The target is FK506-binding protein 1B from Eurotiomycetes.

Target sequence: MNPPQGVTKTILRPGNGRDSPHTGDTVIIDYTGYLYDDTRGENEYFMGTQFDTSQGRGPLKTEIGVGKVILGWDKGVQQMTLGEKAILTISSDNGYGKRGFPGLIPPDSGLVLYVCSPAG

Starting nanobody, numbered sequentially along the chain: DVQLVESGGGLVQPGGSLRLSCAASGRTSRLYLMGWFRQAPGKEREFIGAIDVGSGKTYYAVSEKGRFTISRDNSKNTLYLQMNSLRPEDTAVYYCAAVTSMLNATYGGDFDYWGQGTLVTVSS

Structure prediction before any mutation:
Amino acid sequence: MNPPQGVTKTILRPGNGRDSPHTGDTVIIDYTGYLYDDTRGENEYFMGTQFDTSQGRGPLKTEIGVGKVILGWDKGVQQMTLGEKAILTISSDNGYGKRGFPGLIPPDSGLVLYVCSPAG
Amino acid sequence: DVQLVESGGGLVQPGGSLRLSCAASGRTSRLYLMGWFRQAPGKEREFIGAIDVGSGKTYYAVSEKGRFTISRDNSKNTLYLQMNSLRPEDTAVYYCAAVTSMLNATYGGDFDYWGQGTLVTVSS
């Protein structure tokens, strides 16, 4: 079973409700990424095998909305507000697509990103 | 940024061995994975394997079994590819690649940094 098309955000901790990144802004965000796994169930947010985390390497610092990261991140993070913690559930075509990531992300994989936007 | 420079390529006889090196320099403290790819003439670039810089865990392509070993010297920021029992079909340009975050990959899931490549020729 595949995730819904595009990016679906589930809020775990609300942000300030007003300060979202704009295209071209630099964001500094902590995350852990999992393969989407429909056997894990909705109460585990479909979190399968972990494929990456910022833990231990420091938060990701990147420009948003300009294609420097996977599309699901670009779309999802722009919907978050300052201080928000959320799950981004990302369809394959907003992630790594039919190609995947060599040897690490299978073709046509959905993704689940646990994302924490720091309070500014 | 990160710069990657491969070395150790050359001519080797079938059945022989060769060790490739990849020196990483620049802002290497955030590297997540380093890996090896190869491209034979007229063929698409092929993933060989990668190593998680922090944990040391290695990942190999499904097709790659037992002849090639990836390792890394943390103190020198150097990635190695040990190639044994070489065959003429292993002739290719071998590339070192690295990524700081899976999320920083360009659309299509590719590594961020690439070396210039080193040629390995396996021939009598």

All structures and binding outcomes described here are computed predictions, and none has been measured.

The first variant carries A105L in the binder's CDR3, and the modelled interface improves. Alanine already rests against target F101, and leucine keeps the same partner, probably covering more of the aromatic ring with its larger nonpolar side chain. This variant becomes the incumbent, the best design so far and the one on which the next change is made.

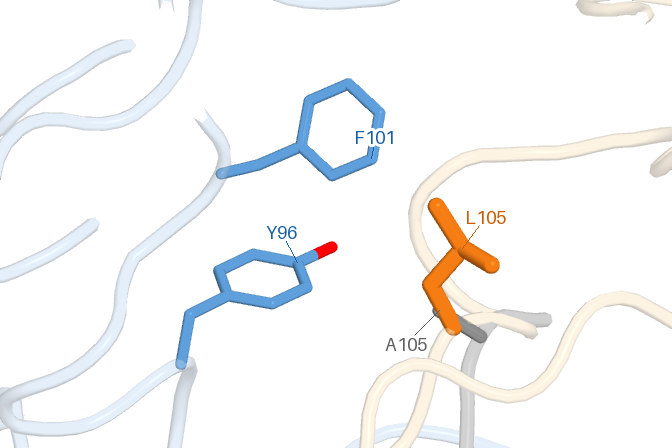
The A105L change beside target Y96 and F101, with the old side chain in gray, the new one in orange and target residues in blue. Here and below, any dashes link polar atoms that lie close in one sampled model; the text counts only contacts that most of the models share.

With L103E, also in CDR3, the modelled interface deteriorates sharply. The leucine sits among target Y31, L60, I70, W73 and L113, with a backbone-to-backbone hydrogen bond to I70. The glutamate variant cannot be placed reliably, so its contacts are unknown, but burying a carboxylate in so hydrophobic a pocket is likely to be costly.

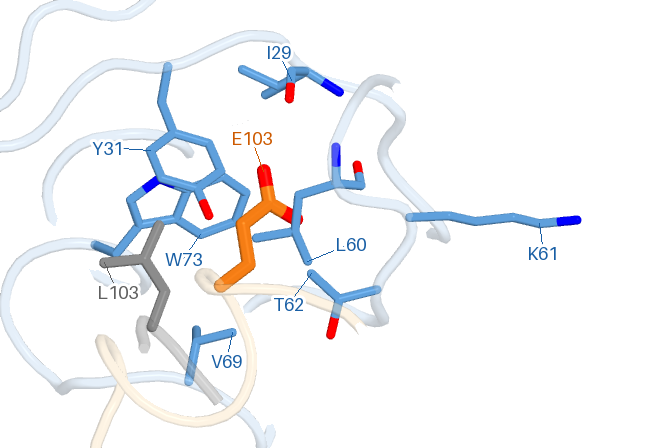
L103E laid onto the earlier design's pose, near target Y31, L60, V69 and W73.

L103F tries an aromatic ring in the same place, and the modelled interface deteriorates. Phenylalanine keeps the backbone bond and most of the pocket contacts, but exchanges target L60 for F51, while binder S101 picks up L60. The pocket seems to select for shape as well as hydrophobicity, and leucine stays.

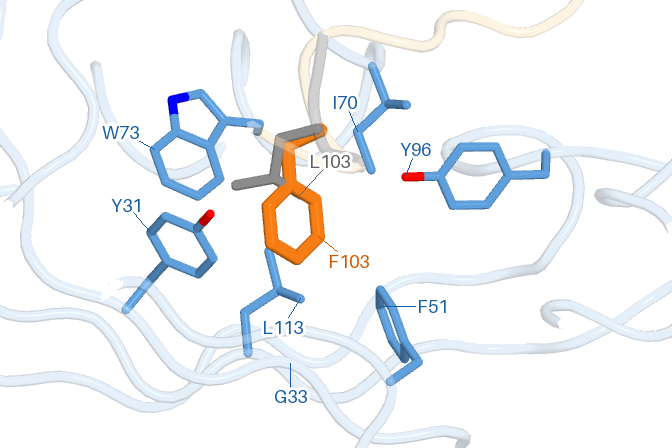
L103F among target Y31, F51, I70, W73 and L113.

The modelled interface also deteriorates with S101F in CDR3. Serine hydrogen-bonds to target Y31, whereas the ring lies against target Y31, S54, R57, P59 and L60, and binder Y32 loses its contact with target R57. The wider contact apparently fails to repay the lost hydrogen bond and the disturbance nearby.

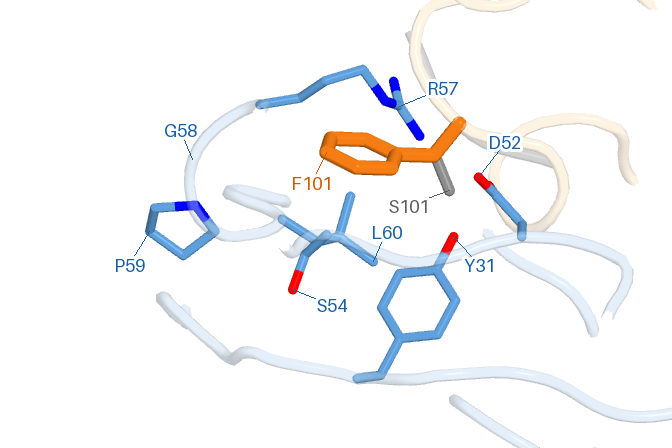
S101F with target Y31, S54, R57, P59 and L60.

In CDR1, Y32W makes the modelled interface deteriorate severely. Tyrosine hydrogen-bonds to the backbone of target F51 and leans on D52 and R57. Tryptophan yields no trustworthy pose, so it is only a guess that the indole is too bulky for this polar spot.

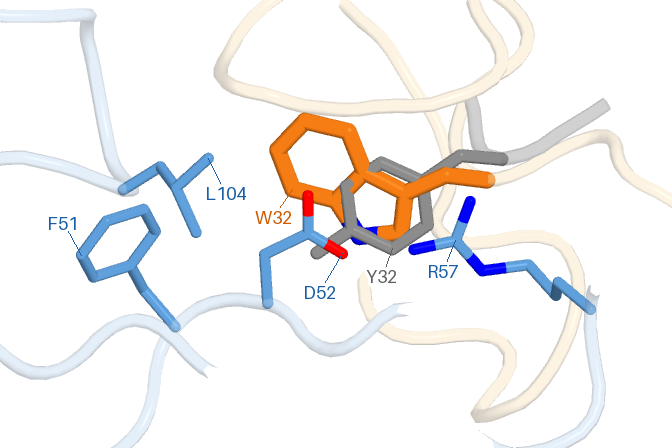
Y32W beside target F51, D52, R57 and L104.

Back in CDR3, the change is T106E, and the modelled interface deteriorates. Threonine nestles against target K68 and V69, but glutamate only grazes V69 and I70 and forms no salt bridge with the lysine. Losing that snug fit plausibly outweighs a new contact between binder M102 and target I105.

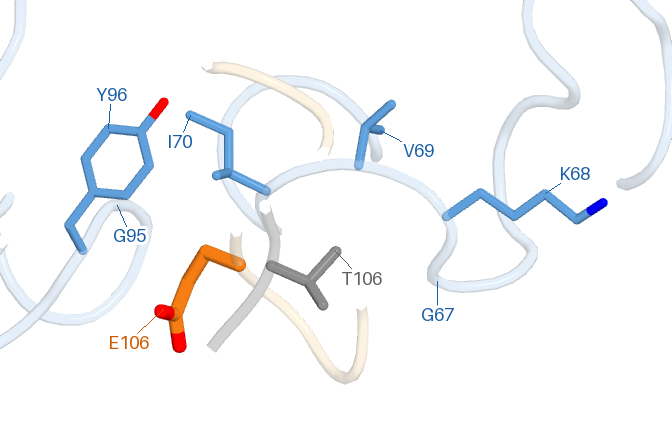
T106E near target K68, V69 and I70.

T100Y leaves the modelled interface essentially unchanged. This CDR3 residue hydrogen-bonds to target R57 through its backbone, which tyrosine can do as well as threonine. Binder R30 gains some packing against R57 without evident benefit, and the incumbent stands.

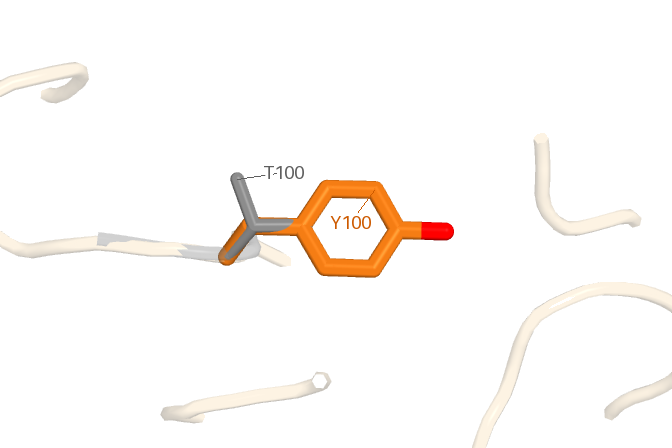
T100Y, with no target residue close enough to be drawn.

Next comes Y32K in CDR1, and the modelled interface improves greatly. Lysine gives up the hydrogen bond to target F51, still lies against D52 and R57, and adds a salt bridge with D52. That charge pair is the likely source of the gain, despite the nearby positive charge of R57. Elsewhere, binder Y59 gains contact with target F101, and binder M102 stops packing against target Y96. The incumbent now carries A105L and Y32K.

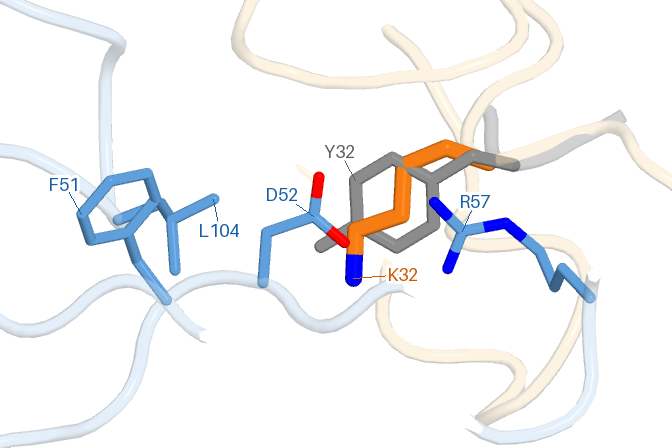
Y32K with target F51, D52, R57 and L104.

One residue along, L33I causes the modelled interface to deteriorate. In the incumbent this leucine reaches target F101, whereas isoleucine holds no lasting contact, perhaps because it branches closer to the backbone. A hydrogen bond that the incumbent makes from binder S101 to target D52 also disappears.

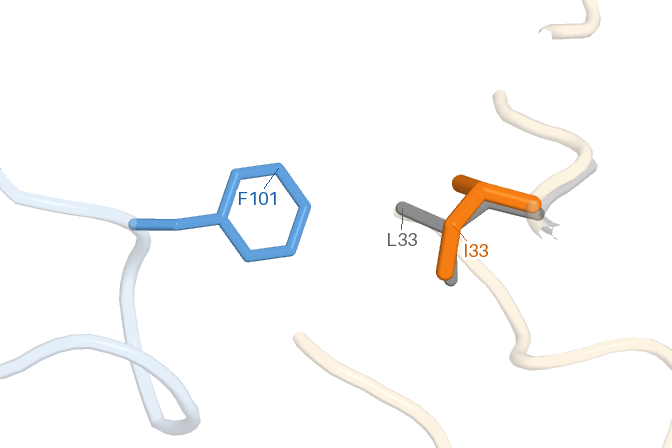
L33I beside target F101.

The modelled interface holds level with Y59V in CDR2. Valine keeps tyrosine's contacts with target G103 and L104 but loses F101. Other binder residues may compensate: L33 meets target L104, K57 hydrogen-bonds to the backbone of target G103, and M102 reaches target I105. The change is not kept.

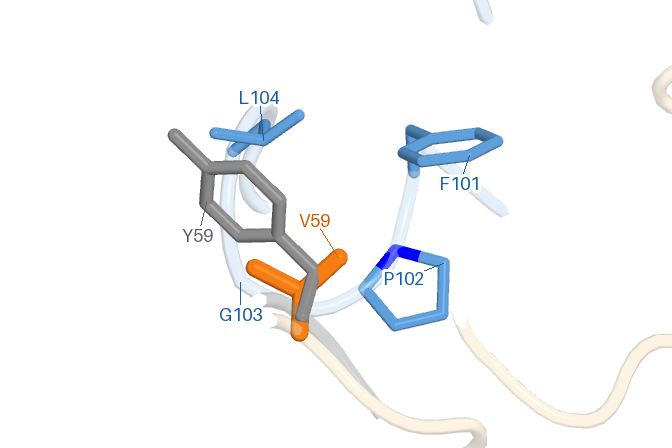
Y59V along target F101, P102, G103 and L104.

S29E in CDR1 makes no appreciable difference to the modelled interface. Serine and glutamate both merely brush target R57, so the added charge finds no firm partner. The bond from binder S101 to target D52 is lost here too, which suggests it is dispensable.

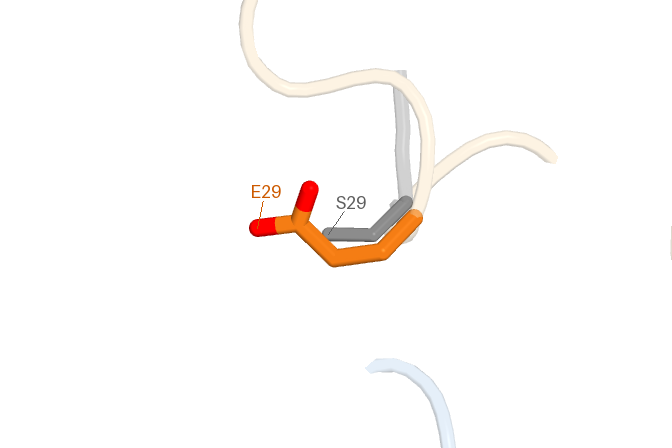
S29E, with no target residue near enough to show.

With K32F, the modelled interface deteriorates. The ring retains contact with target D52 and R57 and adds L104, but cannot form the salt bridge. Binder R30 and M102 gain packing against target G58 and Y96 respectively, while binder S101 loses its bond to D52. Lysine has now fared better than the aromatic alternatives here, which points to charge pairing as its advantage.

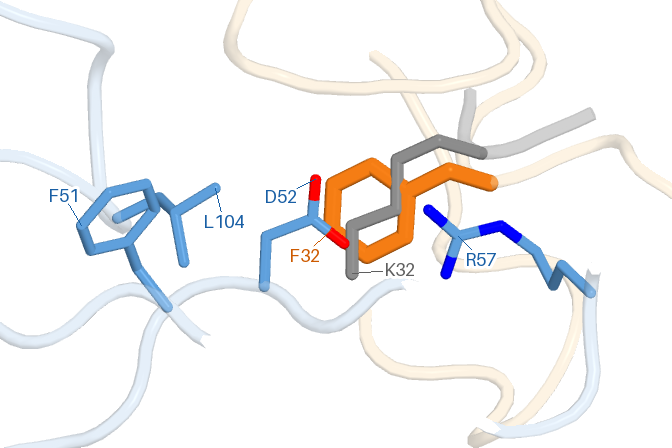
K32F beside target F51, D52, R57 and L104.

Shortening a CDR1 side chain with R30S leaves the modelled interface much as it was. Arginine's hydrogen bond to the backbone of target P59 goes, while the residue's own backbone still bonds to target R57. The long side chain appears to contribute little, though the incumbent retains it.

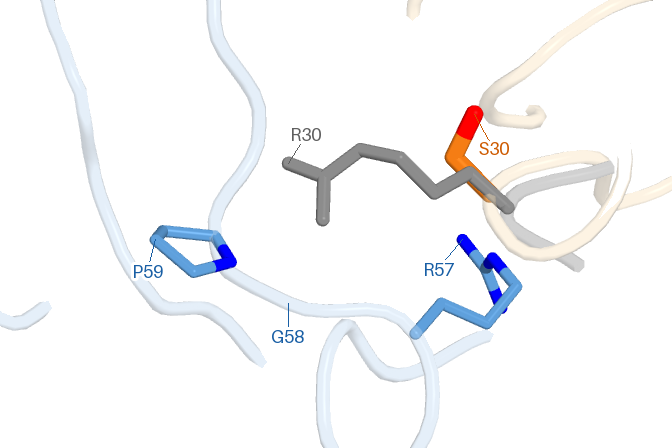
R30S next to target R57, G58 and P59.

N104P puts a proline into CDR3, and the modelled interface deteriorates. Asparagine hydrogen-bonds to the backbone of target K68, while proline only skims K68 and V69. Binder L103 gains target V69, but binder T106 loses K68 and binder S101 loses its bond to target D52. Proline's rigid backbone may strain the loop beside the pocket.

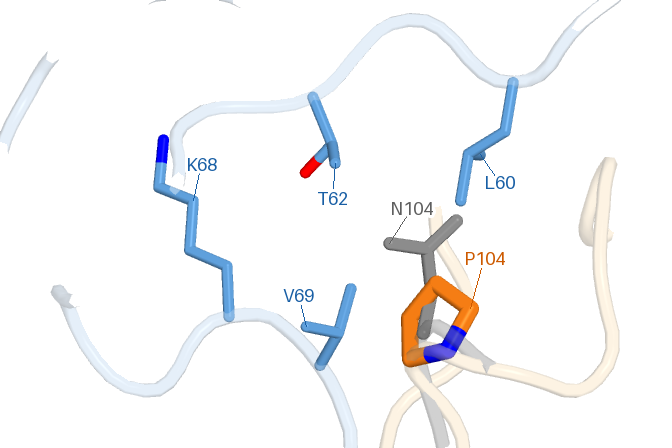
N104P near target L60, T62, K68 and V69.

T106R neither improves nor harms the modelled interface noticeably, so threonine stays. Arginine preserves the contacts with target K68 and V69, and also touches G67 and hydrogen-bonds to its backbone. Taken with T106E, this suggests that staying against this target loop matters more than adding bonds to it.

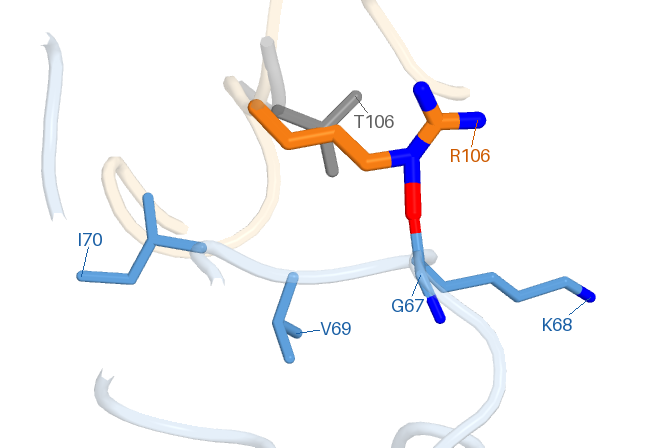
T106R along target G67, K68, V69 and I70.

The modelled interface is likewise steady with N104E, which is not carried forward. Glutamate trades the bond to target K68 for contact with target L60, and binder S101 again lets go of target D52. Since both bonds can be lost without penalty, the proline result more likely reflects loop geometry or lost packing.

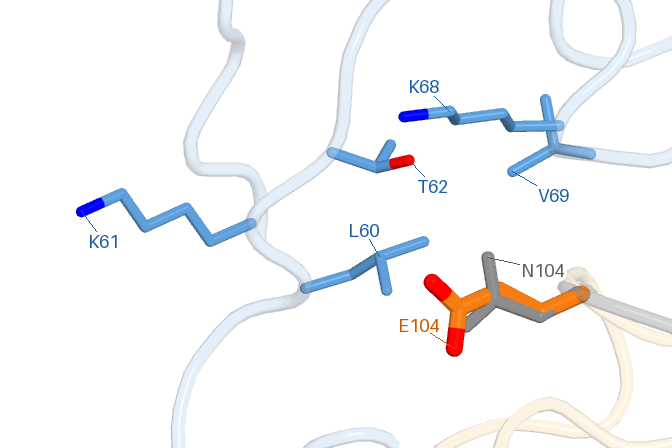
N104E with target L60, K61, T62, K68 and V69.

With G108I in CDR3, the modelled interface improves. Glycine has no persistent contact with the target, whereas isoleucine lies against target F101 and P102. Extra nonpolar cover on this loop probably outweighs the contact lost between binder T106 and target K68, and the variant becomes the incumbent.

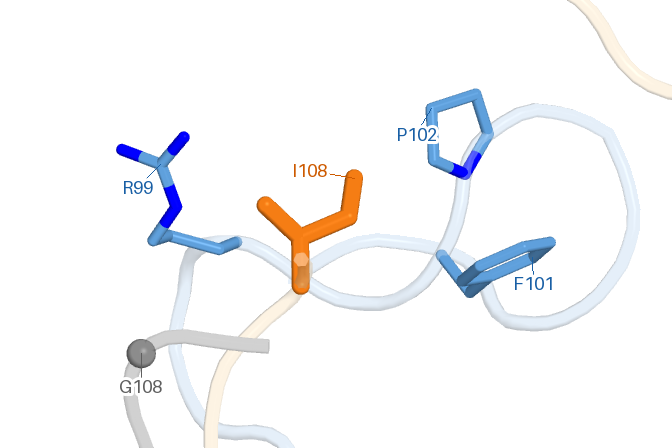
G108I near target R99, F101 and P102, with the old binder laid onto the new pose.

The best design overall combines Y32K, A105L and G108I. Its modelled interface is greatly improved over the start and is predicted with confidence.

Final sequence: DVQLVESGGGLVQPGGSLRLSCAASGRTSRLKLMGWFRQAPGKEREFIGAIDVGSGKTYYAVSEKGRFTISRDNSKNTLYLQMNSLRPEDTAVYYCAAVTSMLNLTYIGDFDYWGQGTLVTVSS

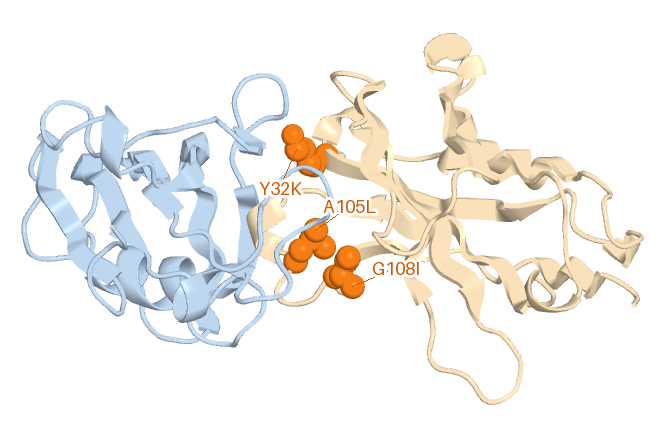
The whole final complex, with the target in pale blue, the binder in pale orange and the side chains that differ from the start as orange spheres.

Against this target, the predictions favor a binder that seats leucine 103 in the hydrophobic pocket lined by target Y31, L60, I70, W73 and L113. Beside it, they prefer a small hydrogen-bonding serine to phenylalanine at binder position 101. Binder M102 makes extensive contacts, though no variant tests it. They also favor lysine at binder position 32, paired with target D52, and aliphatic side chains around target F101 and P102: leucine at binder positions 33 and 105, and isoleucine at 108.

Binder positions 29, 30, 59 and 100 tolerate the changes tried without gaining from them, as do 104 with glutamate and 106 with arginine. The predictions argue most strongly against glutamate at binder position 103 and tryptophan at 32, and also against phenylalanine at 32, 101 or 103, isoleucine at 33, proline at 104 and glutamate at 106.